Biochemist: The target is the regulatory protein TetR from Cyanobacteriota: MENKTALKILDVAQDMVRNRGYSAFSYADIAAEVGIRKASIHYHFASKDDLVRSLVQRYRANMSRDCDWISHYSERLDIRLMQFVGLYRDGLDKKQICLCAMLSADFAVLPEATKEEIQAFFQETETWLTELLQKGESNRLWACRPSAQAEAKGLIALLQGSQLIARSSANPAETFDNIVRPLLAAKFSLQY
The starting nanobody, numbered sequentially along its chain, is: QVQLVESGGGLVQAGGSLRLSCAASGFTLSNYINRWYRQAPGKEREWVAAIGRFGSFTYYADSVKGRFTISRDNAKNTVYLQMNSLKPEDTAVYYCNVLVILGLPDEEDYWGQGTQVTVSA

The predicted pose of the binder on its target:
């Protein structure tokens, strides 16, 4: 199927962007890693901008599905929050961070359609987390000050910033946990 | 080529254990939700377990909670199902599944060929 080759290209490109950012990879790099010709990549993704937009669309959709699974299968709200935080630990051993965070460093040079996908990713994530934090406050698990939305924005910023600091350290996962764990314990009474 | 290949099935007595493996090639398992399903003779395929894209969560069907554990080794691009305290009703063909999402609504399930697990009384 055409989707199988496109899937392999997307997986390789995602790893490169999550590690190197928008500007530091090429179709030649992808072709070498996948073991195909550059023309095969151009067949599936006419331009680098098309490829990166598809990466964001996929990453956004997969985040939404992860959040849906957390909501559907985890009954305890504190566990849901810990699982959400856990989404940000992935790839740190390889110094990789959130795709949309990496792309935000290059935001000015991205096409408008890609900017919109990144903005939607952050908005959808904030909305989901706001609802979780509000439910936790309603159940007296934690207090949101000044609001659940403000806390959700702040937590996402903390997780993204912690990834940036951690990826530059000798022990990324440990560095991430040392930043995040005390703050989550203090704010949300979490232990992970 | 994109493939999911299950292994580790076999015949085991009730109370025993097996570890199933699903090795993926051609794509990265941790970019997607990975799942185990099973199908007993004459029954519909049923969900058994799931692991999140980043290993942040694992979930189990009620019938296997406490006995089965899903895990993933990202370096080996392999997802596992550790099955303990096996019962005759666990007898089934076990399938590895990956939910591939390229963008909503573009979702597609990829399936392995399955591995037989037989639990004798």
């Amino acid at each position: 199927m055409e989707n199988k080759t496109a899937l392999k290209i997307l997986d390789v490109a995602q790893d490169m962007v999550r590690n190197r950012g928008y500007s530091a990879f090429s179709y030649a790099d992808i072709a070498a890693e996948v073991g195909i010709r550059k023309a095969s990549i151009h067949y599936h993704f006419a331009s680098k901008d098309d490829l990166v937009r598809s990466l964001v669309q996929r990453y956004r959709a997969n985040m939404s599905r992860d959040c849906d699974w957390i909501s559907h299968y985890s009954e305890r709200l504190d566990i849901r929050l810990m699982q959400f935080v856990g989404l940000y630990r992935d790839g740190l051993d390889k110094k990789q961070i959130c795709l949309c965070a990496m792309l935000s460093a290059d935001f000015a040079v991205l096409p408008e359609a890609t900017k919109e996908e990144i903005q939607a990713f952050f908005q959808e994530t904030e909305t989901w987390l706001t609802e979780l934090l509000q439910k936790g406050e309603s159940n007296r698990l934690w207090a949101c000050r000044p609001s659940a939305q403000a806390e959700a924005k702040g937590l996402i910023a903390l997780l993204q910033g912690s990834q940036l600091i951690a990826r530059s350290s000798a022990n990324p996962a440990e560095t991430f946990d040392n930043i995040v764990r005390p703050l989550l314990a203090a704010k949300f009474s979490l232990q992970y | 080529q994109v493939q999911l290949v299950e292994s580790g099935g076999g015949l085991v007595q009730a109370g025993g254990s097996l570890r199933l493996s699903c090795a993926a090639s051609g794509f990265t398992l941790s970019n997607y939700i990975n799942r185990w399903y099973r199908q007993a003779p004459g029954k519909e395929r049923e969900w058994v377990a799931a692991i999140g894209r980043f290993g942040s969560f694992t979930y189990y069907a009620d019938s296997v909670k406490g006995r089965f554990t899903i895990s993933r080794d990202n370096a080996k691009n392999t997802v596992y199902l550790q099955m303990n305290s096996l019962k005759p009703e666990d007898t089934a063909v076990y399938y590895c599944n990956v939910l591939v999402i390229l963008g909503l609504p573009d979702e597609e399930d990829y399936w392995g060929q399955g591995t037989q697990v037989t639990v004798s009384a």

Structural biologist: All structures and binding effects here come from computer models, not measurements.

Biochemist: What does I33P/S56G/I101V do to the nanobody?

Structural biologist: In CDR1, I33 rests against the target's R65 and W69; in CDR2, S56 meets L87. I101 in CDR3 contacts A61, N62 and R65, with a backbone hydrogen bond to N62. Predicted affinity is far lower, and no reliable pose emerges. Proline may distort the strand beside W69, but the three effects can't be separated.

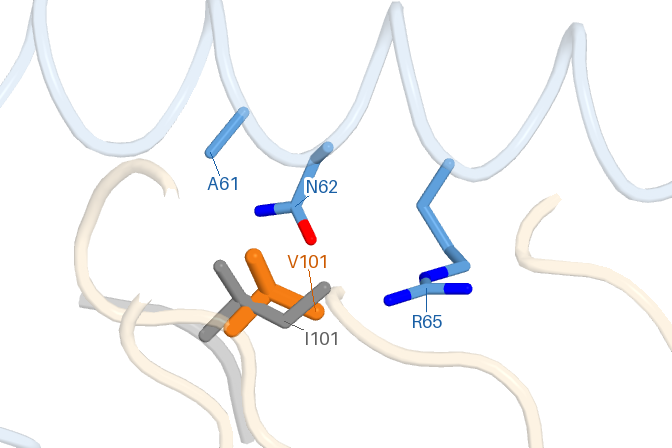
Binder I101->V near target A61, N62 and R65, with the old side chain gray, the new one orange and target residues blue. The close-ups each come from a single predicted structure, whose polar contacts are dashed; only those that persist from model to model count as bonds in the text.

Biochemist: And G26R/L104A/Y110H?

Structural biologist: Binder G26 grazes the target's K8, L104 lies against A61, and Y110 brushes K4 and L7. The modelled interface deteriorates sharply, leaving the pose uncertain. Arginine might be repelled by K8, though that is only one candidate.

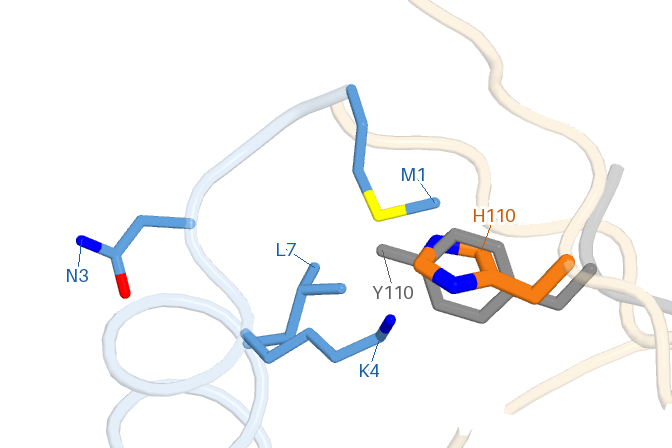
Binder Y110->H with target M1, N3, K4 and L7.

Biochemist: How about R53K/Y59N/Y110F?

Structural biologist: Binder R53 contacts the target's N62 and forms a salt bridge with D66. Binder Y59 lies against W69, Y73 and S74 and hydrogen-bonds to S74 and Q83, while Y110 is peripheral. This mutant is much less likely to bind, by the model, and has no dependable pose. I suspect the loss of binder Y59's ring and reach, but it isn't isolated.

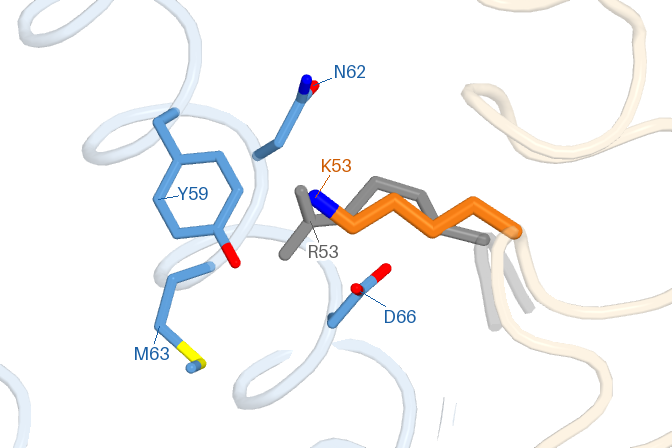
Binder R53->K with target Y59, N62, M63 and D66.

Biochemist: What happens with R35N/S56W/F57L?

Structural biologist: Binder R35 leans on the target's W69, S56 on L87, and F57 on D66, W69, I70 and Q83. The mutant comes out far behind in the prediction, with no settled placement. Shortening two neighbours of W69 could leave gaps, or the added tryptophan could crowd L87.

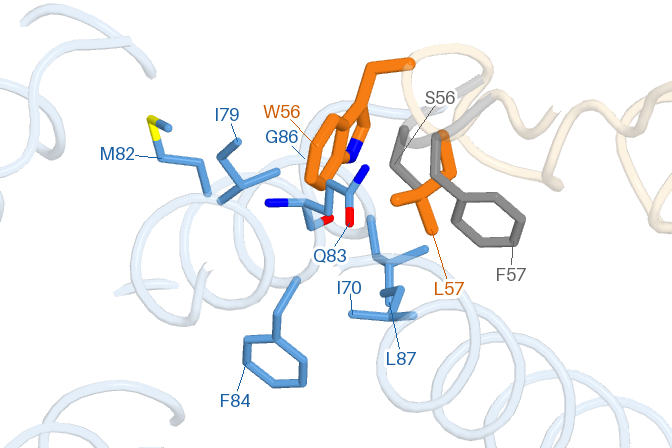
Binder F57->L/S56->W, overlaid on the parent's pose, with target I70, Q83, G86 and L87.

Biochemist: What about S56G/L102F/L104A?

Structural biologist: Binder S56 and L104 meet the target's L87 and A61, respectively, and L102 skims L7, L10, S54, Q57 and R58. The combination is expected to reduce affinity. F102 settles against N3 and L7, and binder Y32 gains contact with D11, but G56 and A104 hold no lasting contacts. Those losses may outweigh the gains.

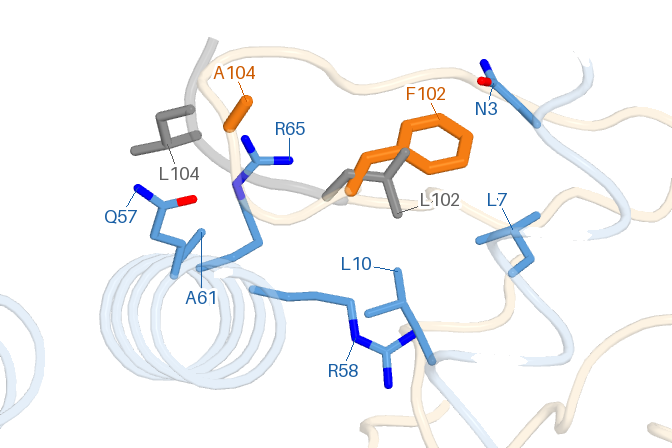
Binder L102->F/L104->A with target N3, L7, R58 and A61.

Biochemist: And Y32->L alone?

Structural biologist: This CDR1 tyrosine sits against the target's L7 and R58 and hydrogen-bonds to D11 and R58. Predicted affinity falls, and the pose is unresolved. Leucine remains hydrophobic but has neither ring nor hydroxyl, which this charged patch probably favors.

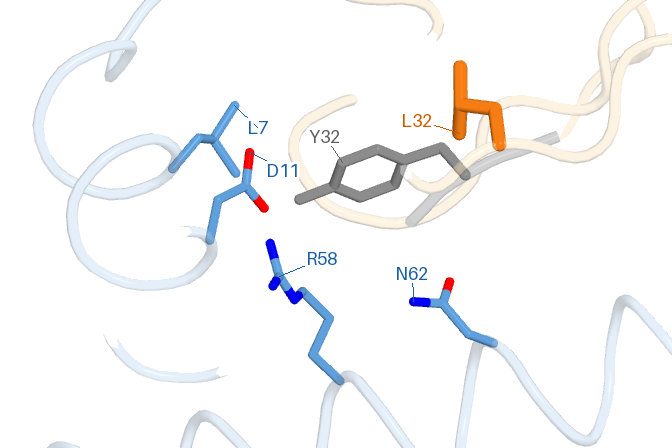
Binder Y32->L with target L7, D11, R58 and N62.

Biochemist: What does the binder's Y59->W do?

Structural biologist: The tyrosine combines packing against the target's W69, Y73 and S74 with hydrogen bonds to S74 and Q83. The modelled interface deteriorates, and no trustworthy pose remains. Aromatic character alone seems insufficient: tryptophan is bulkier and lacks the hydroxyl.

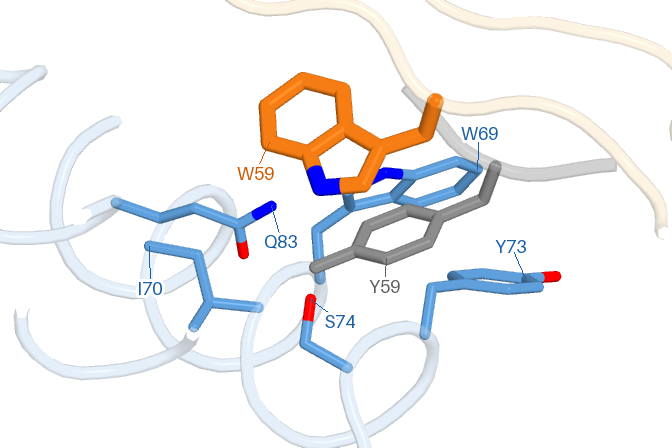
Binder Y59->W with target W69, Y73, S74 and Q83.

Biochemist: How does Y32D/F54Y/S56R fare?

Structural biologist: Binder Y32 bridges the target's D11 and R58, F54 contacts L87 and D90, and S56 also meets L87. Predicted affinity drops steeply, without a convincing pose. Aspartate removes the ring and brings negative charge near D11. That fits the leucine result, although the CDR2 substitutions may contribute.

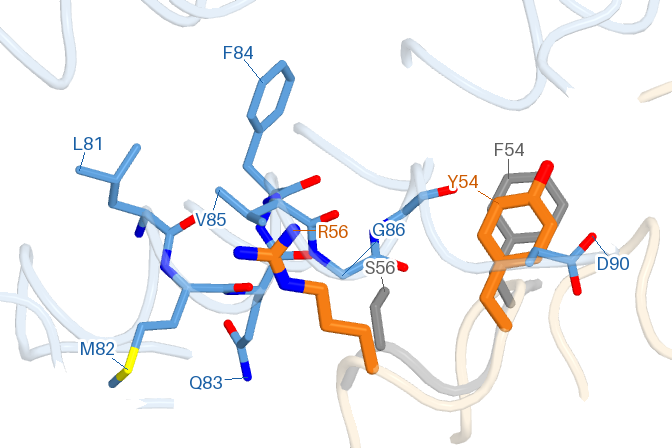
Binder F54->Y/S56->R, overlaid on the parent's pose, with target Q83, G86, L87 and D90.

Biochemist: And N31->D?

Structural biologist: N31 in CDR1 hydrogen-bonds to the target's D11 and Q14. The mutant is far less likely to bind, by the model, which cannot place it reliably. Aspartate has nearly the same shape but replaces a hydrogen-bond donor with a negative charge, probably repelling D11.

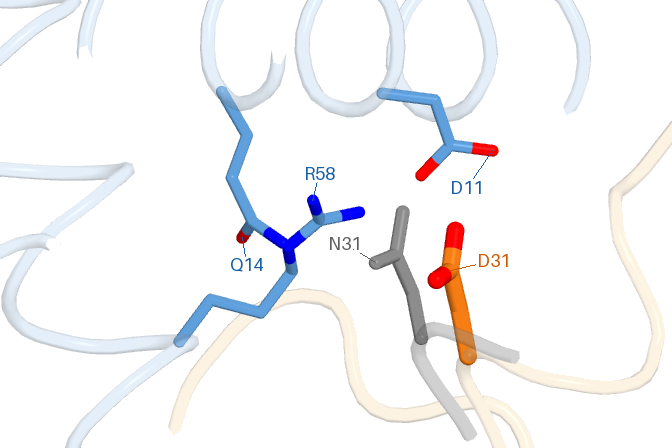
Binder N31->D with target D11, Q14 and R58.

Biochemist: What about I101->V by itself?

Structural biologist: The isoleucine lies against the target's A61, N62 and R65, its backbone bonded to N62. The modelled interface improves greatly, and this mutant becomes the parent. Valine keeps the A61 contact and the backbone bond, while binder Y59 gains the target's I70 and L104 gains R65. A smaller branched side chain may let the nanobody seat better, though the contacts don't fully explain so large a gain. The first mutant's setback therefore probably involved I33->P or S56->G.

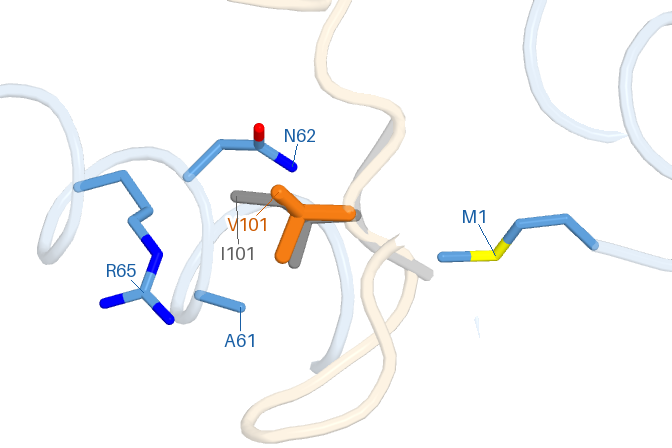
Binder I101->V with target A61, N62 and R65.

Biochemist: On that parent, what does S56D/F57H/E108S do?

Structural biologist: Binder S56 now meets the target's G86 and L87, F57 contacts D66, W69, I70 and Q83, and E108 has no persistent partner. The mutant falls far behind in the prediction, with no clear pose. Aspartate and histidine may be too polar for the surface around I70 and L87.

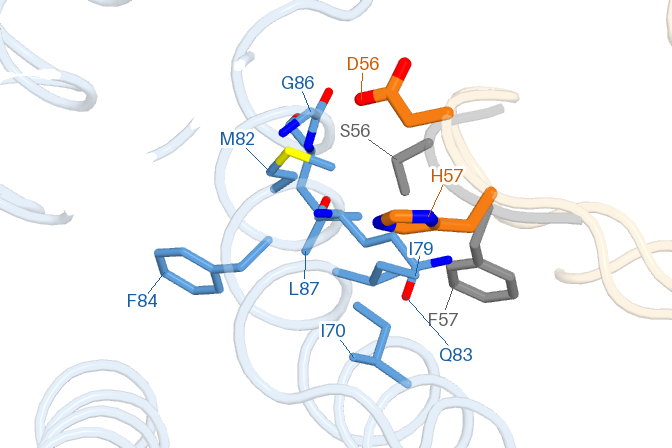
Binder F57->H/S56->D, overlaid on the parent's pose, with target I70, Q83, G86 and L87.

Biochemist: And G52L/R53N/L104T?

Structural biologist: Binder G52 only grazes the target's D66. R53 contacts N62, forms a salt bridge with D66 and hydrogen-bonds to the backbone of target Y59. L104 rests on A61 and R65. Together the substitutions are expected to enhance affinity, giving a new parent.

L52 now presses against D66 and W69, the backbones of N53 and F54 bond to D66, and T104 just brushes A61. Binder F54 gains M63, F57 trades D66 and W69 for G86, and S56 leaves L87. Leucine plausibly fills empty space as CDR2 resettles, though no substitution can be credited alone. In this setting the salt bridge is dispensable.

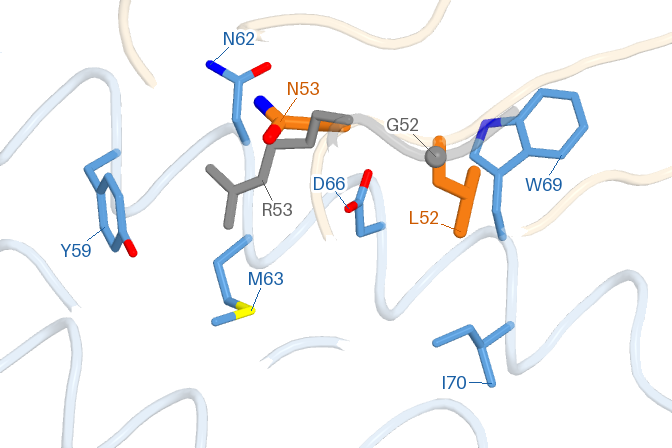
Binder R53->N/G52->L with target Y59, N62, D66 and W69.

Biochemist: How about F27I/A50R/E107R?

Structural biologist: Binder F27 lies against the target's L7, A50 against W69, and E107 lightly contacts R65. Predicted affinity is much lower, and the pose is undetermined. One arginine may crowd W69 and the other repel R65, while isoleucine may cover L7 less well.

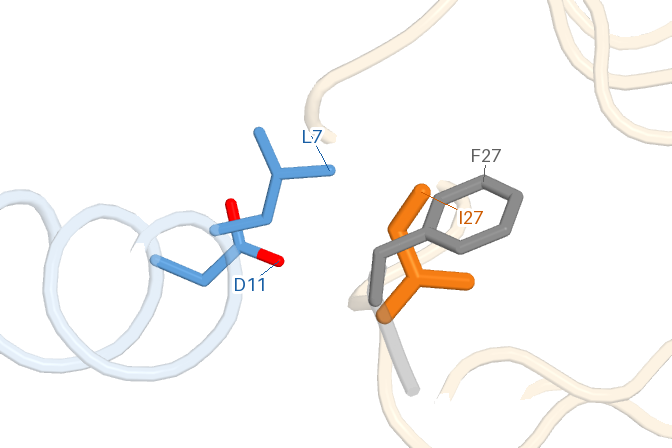
Binder F27->I with target L7 and D11.

Biochemist: What happens with N53A/L99N/G103D?

Structural biologist: Binder N53 bonds to the target's D66 through its backbone, L99 skims R65, and G103 skims Q57 and A61. This mutant comes out ahead in the prediction and takes over as parent. A53 keeps the backbone bond, suggesting the asparagine side chain is unnecessary. N99 lightly contacts N62 and R65, and D103 rests against Q57. Binder L52 gains I70, V101 regains R65, and T104's backbone bonds to R65. Polar CDR3 residues may suit this polar stretch of helix, but the individual contributions are unknown.

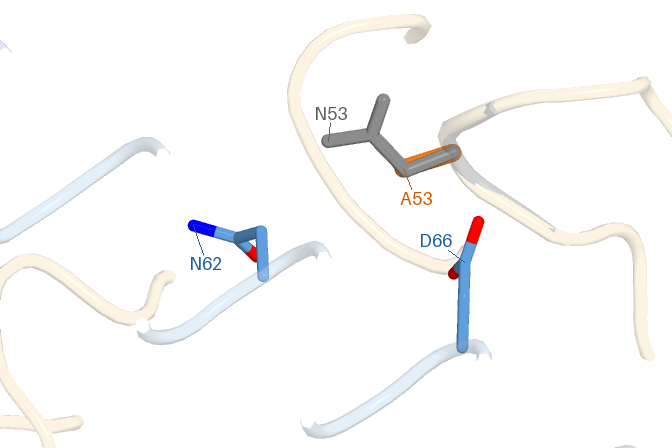
Binder N53->A with target N62 and D66.

Biochemist: And N31->Q?

Structural biologist: Binder N31 hydrogen-bonds to the target's D11 and Q14 and now also contacts R58. The substitution is expected to reduce affinity. Glutamine keeps the Q14 bond and adds a backbone-mediated bond with N62, but loses D11. Binder T28 also stops packing against D11, and V101 leaves R65. The amide probably needs asparagine's shorter reach.

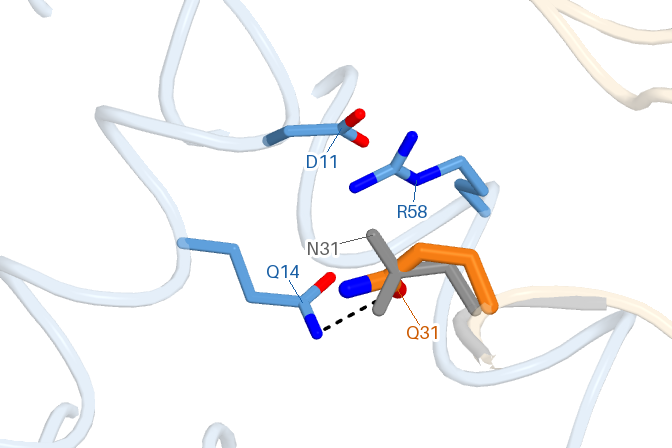
Binder N31->Q with target D11, Q14 and R58.

Biochemist: Which design is best overall?

Structural biologist: The last parent, carrying G52L/R53A/L99N/I101V/G103D/L104T. Its predicted affinity is far above that of the start, and its interface is modelled with confidence: QVQLVESGGGLVQAGGSLRLSCAASGFTLSNYINRWYRQAPGKEREWVAAILAFGSFTYYADSVKGRFTISRDNAKNTVYLQMNSLKPEDTAVYYCNVNVVLDTPDEEDYWGQGTQVTVSA

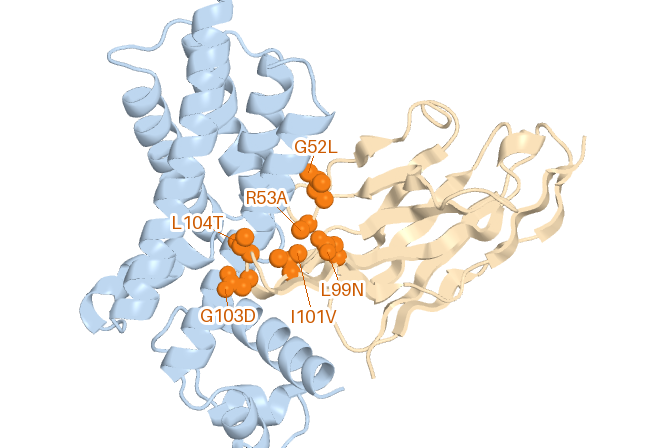
The final complex, with the target pale blue, the binder pale orange and side chains that differ from the start as orange spheres.

Biochemist: So what does this target want from a binder?

Structural biologist: Around the target's D11, Q14 and R58, the predictions favor a short neutral amide at binder position 31 and tyrosine at 32. Nearby, binder F27, V100 and L102 cover the target's L7.

The target's W69 is enclosed by binder I33, R35, W47, A50, L52 and Y59, with tyrosine preferred at 59, where it also bonds to S74 and Q83. Binder F54 and F57 supply hydrophobic rings around L87. The target's D66 is served by backbone bonds, so position 53 can be small.

Along the target's Q57 to R65, the predictions favor valine at binder 101, the clearest single gain. The polar residues at 99, 103 and 104 are supported only in combination, and binder E107 pairs with R65.

The models argue against negative charge facing D11, a longer amide at 31, and replacing the tyrosines at 32 or 59. More tentatively, since these changes came in groups, avoid proline at 33, arginine at 50 or 107, and smaller or more polar replacements for F57.